The surface this nanobody is modelled against combines the side of a helix, a short beta strand and several loops, one of them rich in proline. It belongs to dTDP-4-dehydrorhamnose reductase, a sugar-nucleotide enzyme from Gammaproteobacteria.

The target sequence: MRACLGDQASIIRTAWVYSQHGNNFVKTMLRLMREKDQLGVVYDQVGSPTWARGLAETVWLLAEKMASDMGDVSEKIGSKSQTPIYHWTDAGVASWYDFAVAIQEIALEQGLLDKKIPIYPIPASAYPTPAKRPSYSVLDKTSIETATGVQPQHWRSALIEAVKGISL

The starting nanobody: QVQLAESGGGLVQPGGSLRLSCSASGGIDGFDTVGWYRQAPGKQRELVASISSDYYGRTNYADSVKGRFTISRDNVEKRVYLEMNNLKPEDTAVYYCNARLDGLFYWGQGTQVTVSS

Co-folded model of the target and the binder:
């Protein structure tokens, strides 16, 4: 994701994004949990589930910070610097399996699902692929936290709020 | 709802050829990996071939089919193909398309391939 202000830009890299709208893992899980008697979900790949709303709020705050910094007098006229790269996700870590389990628990509690189904952990190697997938995709958010002063909320807390706005 | 559809199965003589095709509702090109698996009666489902969606289109083949089978992706037709040449009776099985996205695997209903004189 890219945040731009005039001819200045920053890059925000993220992972495992979901939202209340469109096609994403959360909505896919909820539809499958209504339709299927069981699910198998990969347990040996981990990352940080990230709600698109929190990401968008952080992008906005970074853009405001960039505008404030451009207002200051700078002696670097004519100097060329690389576009800054930031990383943002919600806090915490989950495997796809843990994420799926949390989705079901939260959705049952909120009345979006009316049955509980077994969710089985499966290794990625159960169905070999030619491309190696990273087993660990947790991003370091220190630079954007420092730049914006924003601390991410835990991914499960964000998911609780996100599920409230989902229509199936 | 993602649904995978296989086509191209049938009856063929030993030494013959078939071409299997897999498509998905919403397009097969959105998946991380697409592959073909097969299951003969009384046996476990086994990998035949898979292809990644990355730039290099990396492939993987079971040893038993190397040199005879070719997996490919057509980004215009949005299909994944398995070209099966020099077919043998031991290739007789139900062939399933499989696709991966995120932490989930999706399966088609399967297509029968029978190699018999």
């Amino acid at each position: 994701m890219r945040a731009c202000l005039g001819d200045q830009a920053s890059i925000i890299r993220t992972a495992w994004v979901y939202s209340q709208h469109g096609n994403n893992f959360v909505k896919t899980m909820l539809r499958l949990m209504r339709e299927k008697d069981q699910l198998g979900v990969v347990y040996d790949q981990v990352g940080s589930p990230t709600w698109a709303r929190g990401l968008a709020e952080t992008v906005w705050l970074l853009a405001e910070k960039m505008a404030s910094d451009m207002g200051d007098v700078s002696e670097k006229i004519g100097s060329k610097s690389q576009t800054p790269i930031y990383h943002w996700t919600d806090a915490g870590v989950a495997s796809w399996y843990d994420f799926a389990v949390a989705i079901q628990e939260i959705a049952l509690e909120q009345g979006l699902l009316d049955k509980k189904i077994p969710i089985y952990p499966i290794p990625a190697s159960a169905y070999p692929t030619p491309a190696k997938r990273p087993s660990y995709s947790v991003l370091d958010k220190t630079s954007i936290e420092t730049a914006t002063g924003v601390q991410p909320q835990h991914w499960r807390s964000a998911l609780i709020e996100a599920v409230k706005g989902i229509s199936l | 709802q993602v649904q995978l559809a296989e086509s191209g199965g049938g009856l063929v003589q030993p030494g013959g050829s078939l071409r299997l095709s897999c498509s998905a509702s919403g397009g097969i090109d959105g998946f991380d990996t697409v592959g073909w698996y097969r299951q003969a009666p009384g046996k476990q489902r086994e990998l035949v071939a898979s292809i990644s969606s990355d730039y290099y289109g990396r492939t993987n083949y079971a040893d038993s089919v190397k040199g005879r089978f070719t997996i490919s992706r057509d980004n215009v037709e949005k299909r994944v193909y398995l070209e099966m040449n020099n077919l043998k009776p031991e290739d007789t099985a139900v062939y399933y398309c499989n696709a991966r996205l995120d932490g989930l695997f999706y399966w088609g209903q399967g297509t029968q391939v029978t190699v018999s004189s």

Nothing here is measured: the structures are predicted, and every outcome reflects a computed assessment of the interface. Residues are numbered sequentially along each chain, not by an antibody scheme. Each variant is built on the working design, the best so far, and compared with it. We begin with the starting nanobody, which has no reliable placement on the target, so its residues have no known contacts.

The first variant is T59Y, trading a small polar residue in the binder's CDR2 for a large aromatic one. It ranks lower. The placement stays uncertain, leaving no contacts to explain the drop.

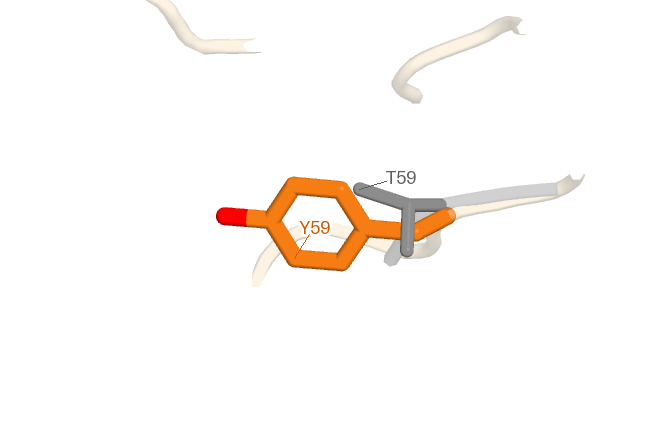
T59Y, with no target residue near enough to draw; close-ups show old side chains in gray, new ones in orange and target residues in blue. Dashes in these pictures mark polar contacts in a single prediction; a bond that most other predictions lack is treated as absent in the text.

G103P replaces a flexible CDR3 glycine with proline, and the variant ranks lower. Proline restricts the backbone and lacks an amide hydrogen, but without a dependable pose we cannot say whether either matters.

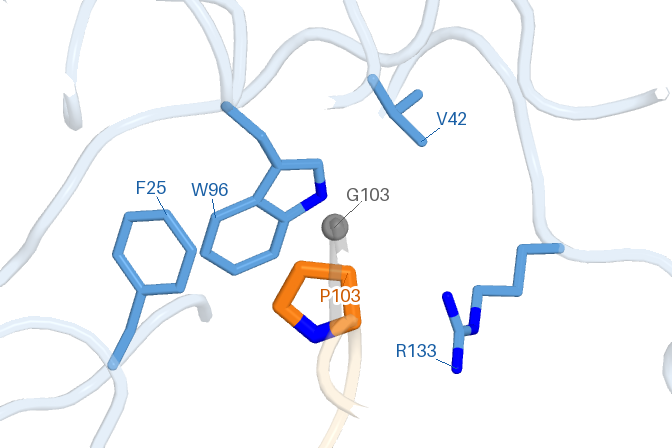
G103P with target F25, V42, W96 and R133.

Next door, L104E turns a hydrophobic CDR3 side chain into an acid. The ranking falls, and the nanobody still has no clear site.

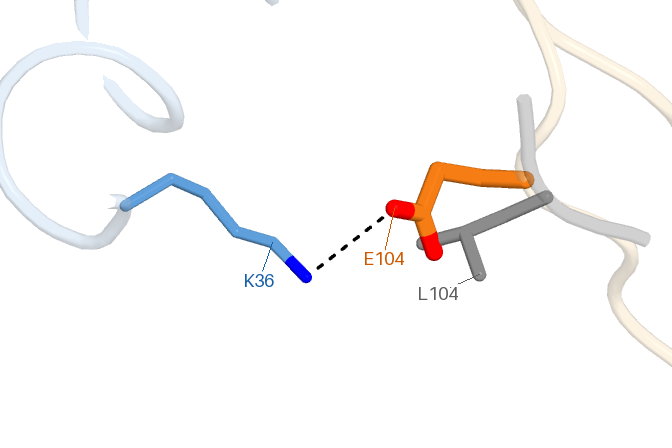
L104E with target K36.

D102F/F105Q adds an aromatic ring at one CDR3 position and removes one from another. The pair ranks below the working design, with no trustworthy contacts to interpret.

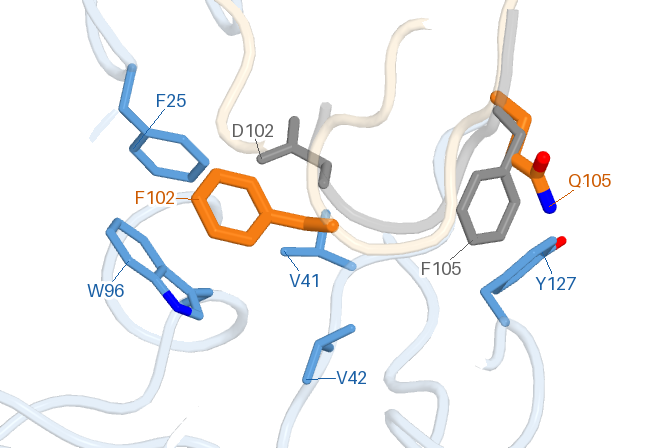
D102F/F105Q with target F25, V41, V42, W96 and Y127.

D32N/S50I neutralizes an acid in CDR1 and puts a branched hydrophobic residue in CDR2. The result is a lower rank and another unsettled complex.

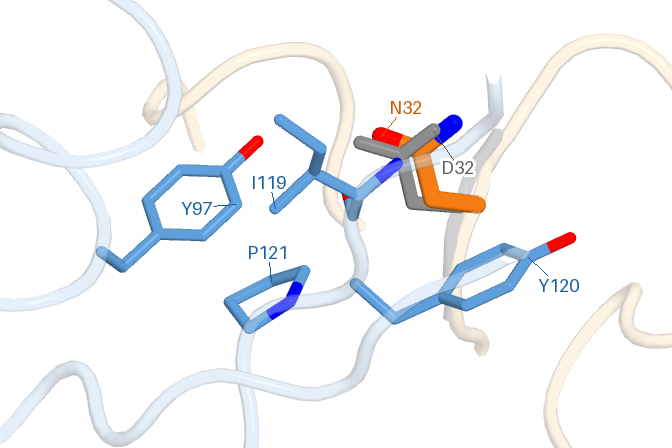
D32N with target Y97, I119, Y120 and P121.

D54Q/R100I removes a negative charge from CDR2 and a positive one from CDR3. It too ranks lower, with its position on the target unresolved.

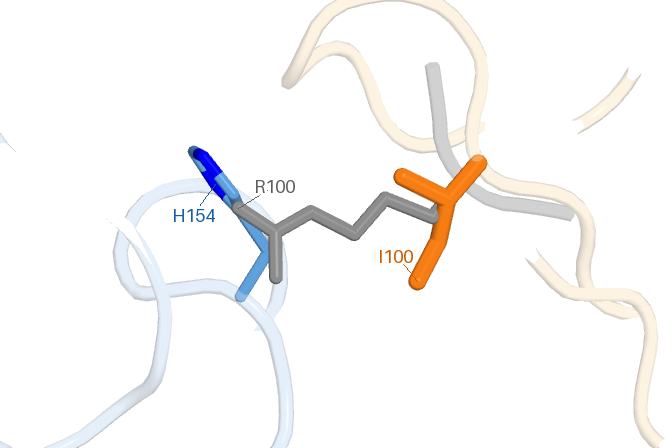
R100I with target H154.

G103D/F105Q makes CDR3 more polar, introducing an acid and giving up a ring. This ranks lower and yields no credible pose. Both variants containing F105Q have lost ground, though neither tests it alone.

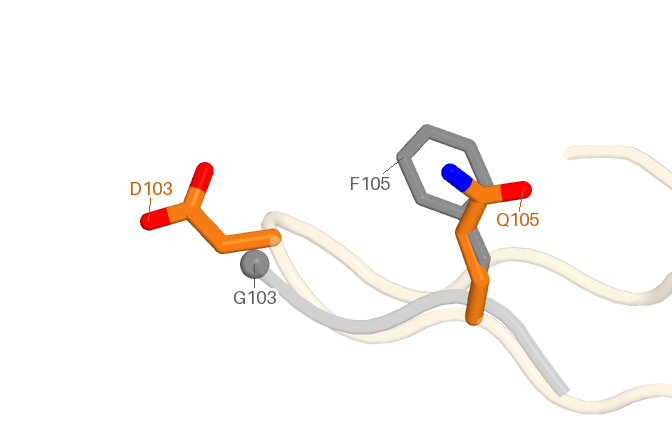
G103D/F105Q, with no target residue near enough to draw.

S50I/R100K/G103S pairs a bulkier CDR2 residue with two modest CDR3 changes, a different positive side chain and a small hydroxyl group. The working design ranks above it, and the docking remains ambiguous.

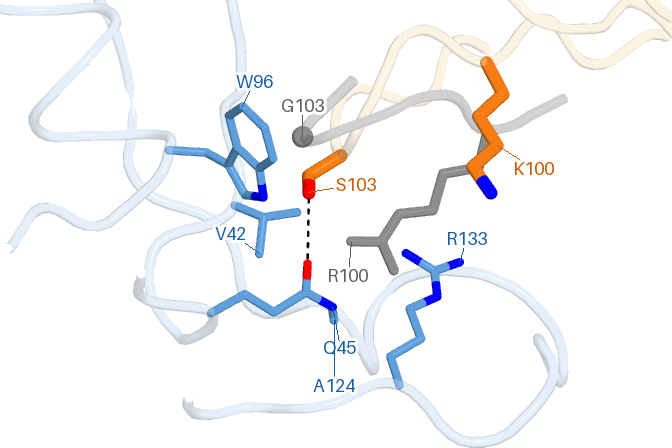
R100K/G103S with target V42, Q45, W96, A124 and R133.

S52D/R58T/D102W shifts CDR2 toward negative charge and replaces a CDR3 acid with tryptophan. The trio ranks lower. No firm pose emerges, and the effects of the three cannot be separated.

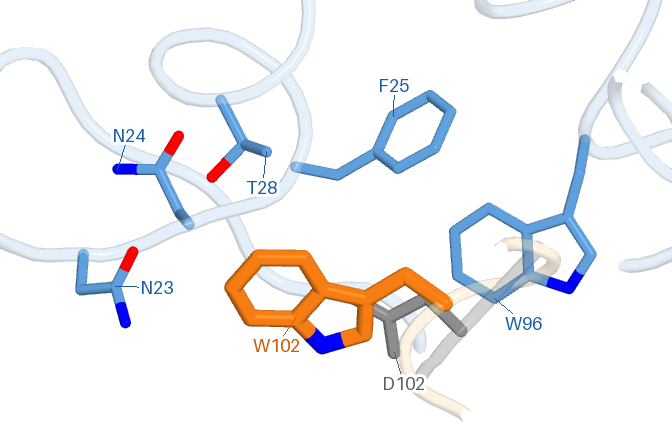
D102W with target N23, N24, F25, T28 and W96.

S50G/G103K/Y106R strips a side chain from CDR2 and adds two positive charges to CDR3. Down goes the ranking, again with no interface reliable enough to say why.

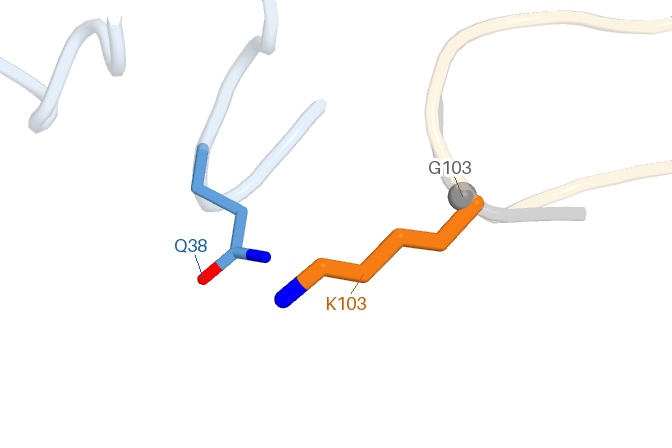
G103K with target Q38.

R100K/L104V is conservative, keeping one CDR3 residue positive and another hydrophobic while making both smaller. It ranks lower and leaves the placement in doubt.

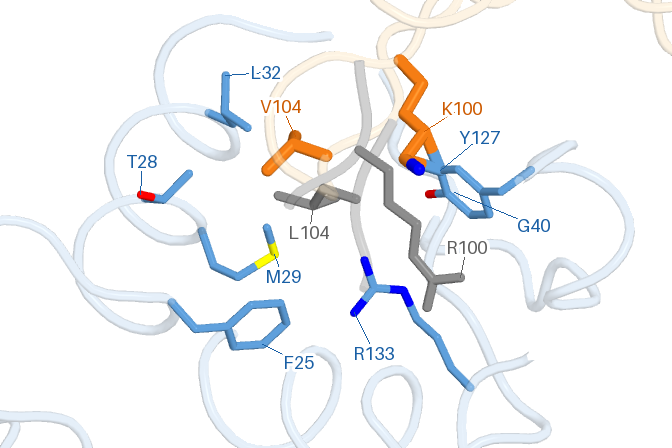
R100K/L104V with target F25, T28, M29, L32, G40, Y127 and R133.

R58T/R100Q replaces arginines in CDR2 and CDR3 with neutral polar residues. A lower rank follows, with no convincing pose. The starting sequence is still the working design.

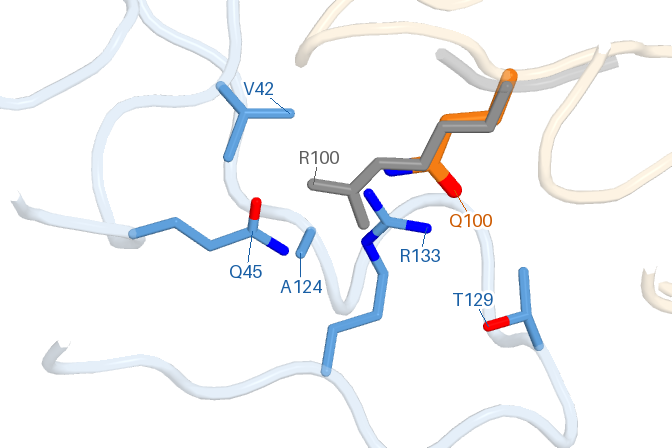
R100Q with target V42, Q45, A124, T129 and R133.

S52E/L104Y puts a long acid in CDR2 and an aromatic ring in CDR3, replacing residues with no established partners. This variant ranks far higher and becomes the working design.

Now there is a pose to read. The binder's E52 lies against target P130 and A131, hydrogen bonds to the backbone of A131 and forms a salt bridge with R133. The binder's Y104 rests on a hydrophobic patch made by target M29 and L32 in the helix and L39 in the strand.

Glutamate plausibly has the reach to engage both the loop backbone and the arginine, while tyrosine offers the patch a broader face than leucine. Two separate anchors could be what fixes the orientation, but the mutations arrive together and neither can take the credit alone.

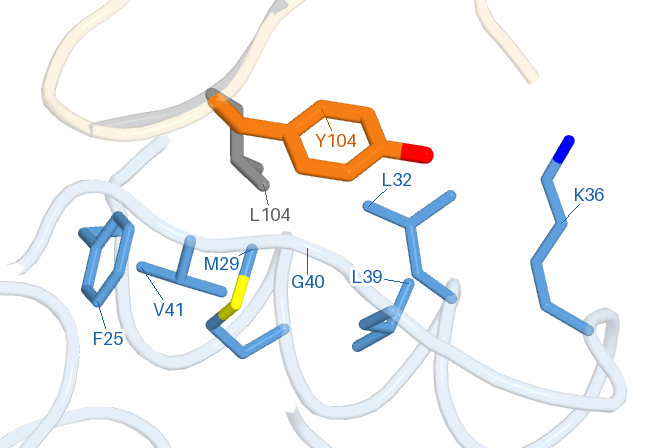
L104Y with target F25, M29, L32, K36, L39, G40 and V41.

S50A removes the hydroxyl from a CDR2 serine that sits against target P130. The variant ranks higher, and the alanine is carried forward.

A50 touches the same proline, so no new partner accounts for the gain. A methyl group probably suits the nonpolar ring better than a hydroxyl, which is costly to bury without a hydrogen bond. Isoleucine and glycine appeared here only alongside other mutations and without a settled pose, so they say little about the ideal size.

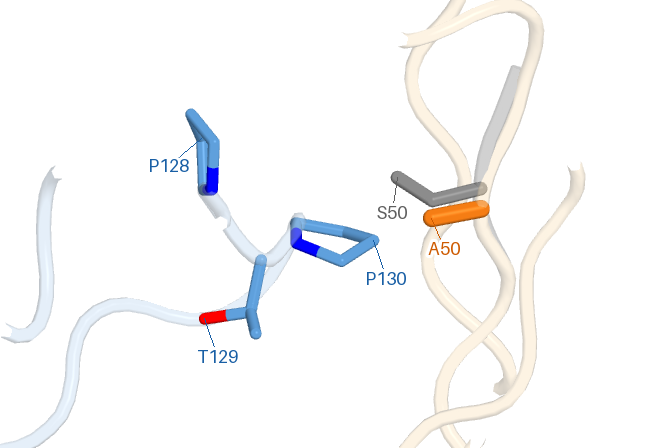
S50A with target P128, T129 and P130.

Y106A cuts back a CDR3 tyrosine that only grazes target T28. It ranks lower, so the tyrosine stays.

The alanine makes no lasting contact with the target. Elsewhere, binder V2 now meets target L32 and binder L101 meets target T28, yet these additions do not make up the loss. The contacts do not really explain this result; perhaps the tyrosine helps hold CDR3 in shape.

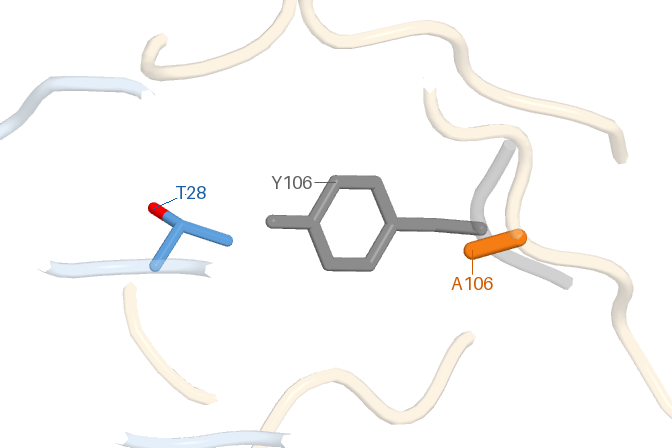
Y106A with target T28.

D32E/D102T/Y104A changes three binder residues. D32 in CDR1 brushes target R133, D102 lies against target F25 and W96, and Y104 covers the M29, L32 and L39 patch. The combination ranks far lower and is dropped.

The nanobody no longer has a reliable pose. Losing the tyrosine ring is a likely cause, since alanine cannot span that patch, although the other two mutations may contribute.

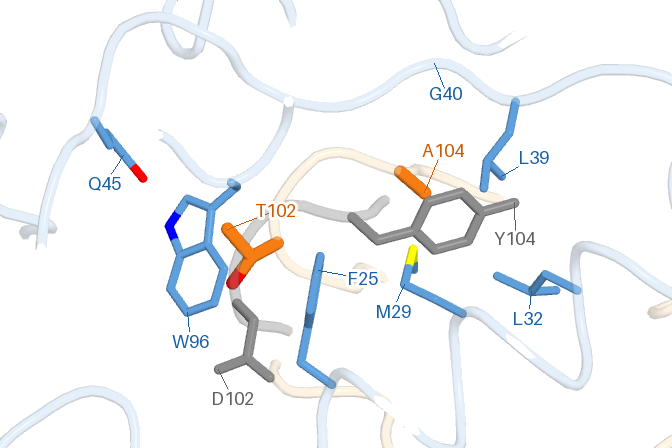
D102T/Y104A with target F25, M29, L32, L39, G40, Q45 and W96.

E52T/G103K/Y104N alters the glutamate that engages target P130, A131 and R133, and the tyrosine on the hydrophobic patch. It also replaces binder G103, whose backbone hydrogen bonds to that of target V42. The ranking drops steeply, and the working design stands.

Once more the placement dissolves. Threonine cannot form the salt bridge, asparagine is a small polar substitute for a ring, and lysine may crowd the close approach to the strand. Any or all of these could be responsible.

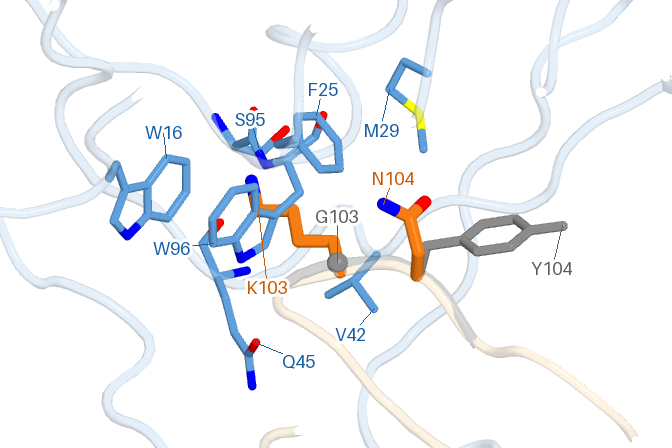
G103K/Y104N with target W16, F25, M29, V42, Q45, S95 and W96.

S53M/R58M/D102W introduces two methionines in CDR2 and a tryptophan in CDR3. Beforehand, binder S53 has no persistent target contact, R58 touches target A131, and D102 sits against target F25 and W96. This variant ranks higher and takes over as the working design.

W102 keeps both aromatic partners and extends to target N23, N24 and T28. M58 reaches P130 as well as A131, while M53 still has no steady partner. A large ring likely suits the aromatic surface better than a charged aspartate, and methionine seems a good match for the nonpolar proline and alanine, but no variant isolates either effect.

D102W was also part of a lower-ranking variant earlier, with different companions and before E52 and Y104 were present. Its value may depend on the rest of the interface being in place.

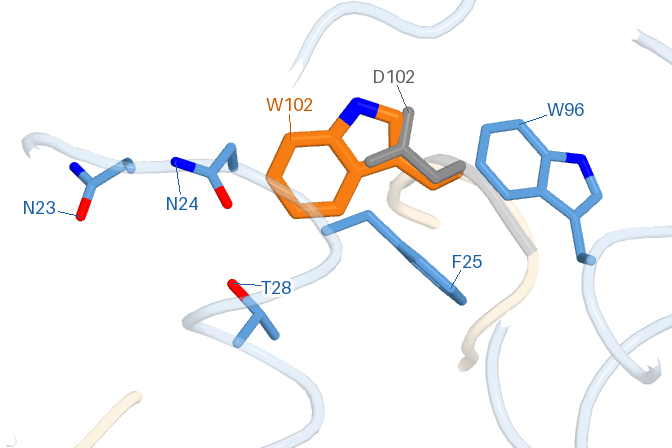
D102W with target N23, N24, F25, T28 and W96.

That makes the best design overall the starting nanobody with S50A/S52E/S53M/R58M/D102W/L104Y. It ranks far higher than the start, and its predicted interface is moderately confident.

The final sequence: QVQLAESGGGLVQPGGSLRLSCSASGGIDGFDTVGWYRQAPGKQRELVAAIEMDYYGMTNYADSVKGRFTISRDNVEKRVYLEMNNLKPEDTAVYYCNARLWGYFYWGQGTQVTVSS

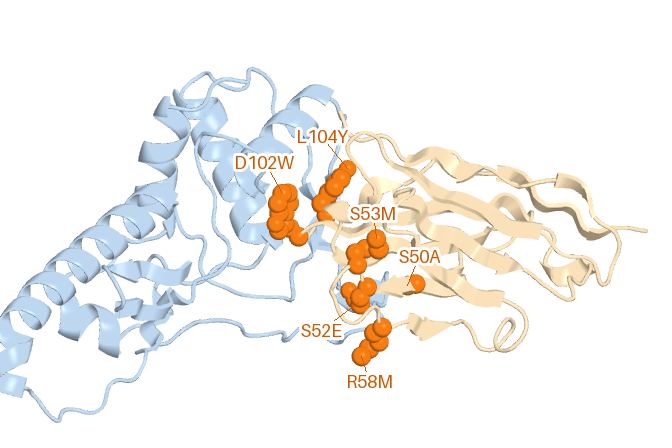
The final complex, with the target in pale blue, the binder in pale orange and the side chains that differ from the start as orange spheres.

So what does this target want? Along the helix and strand, the predictions favor large aromatic side chains in CDR3: Y104 on target M29, L32 and L39, and W102 on the surface around target F25 and W96. Between them, binder G103 makes a backbone hydrogen bond to target V42, and every variant replacing that glycine ranks lower. Binder F105 lies against target V42 and Y127, and the framework residues Y37 and W107 also meet that tyrosine.

At the proline-rich loop, the predictions favor a long acid at binder position 52, reaching target R133 and the A131 backbone, with nonpolar neighbors around target P130: a small one at 50 and, less certainly, methionine at 58. Binder T33 adds a hydrogen bond to R133. Binder R100 hydrogen bonds to target Q45 despite sitting near the like charge of R133, and no variant replacing it ranks higher, though all carry other mutations and lack a settled pose.

The changes the predictions argue against are small or charged residues at 104, replacing the glycine at 103, giving up the glutamate at 52, and trimming Y106 just because it seems to touch so little. Much of this evidence comes from combined mutations, and whether any of these designs really binds remains unknown.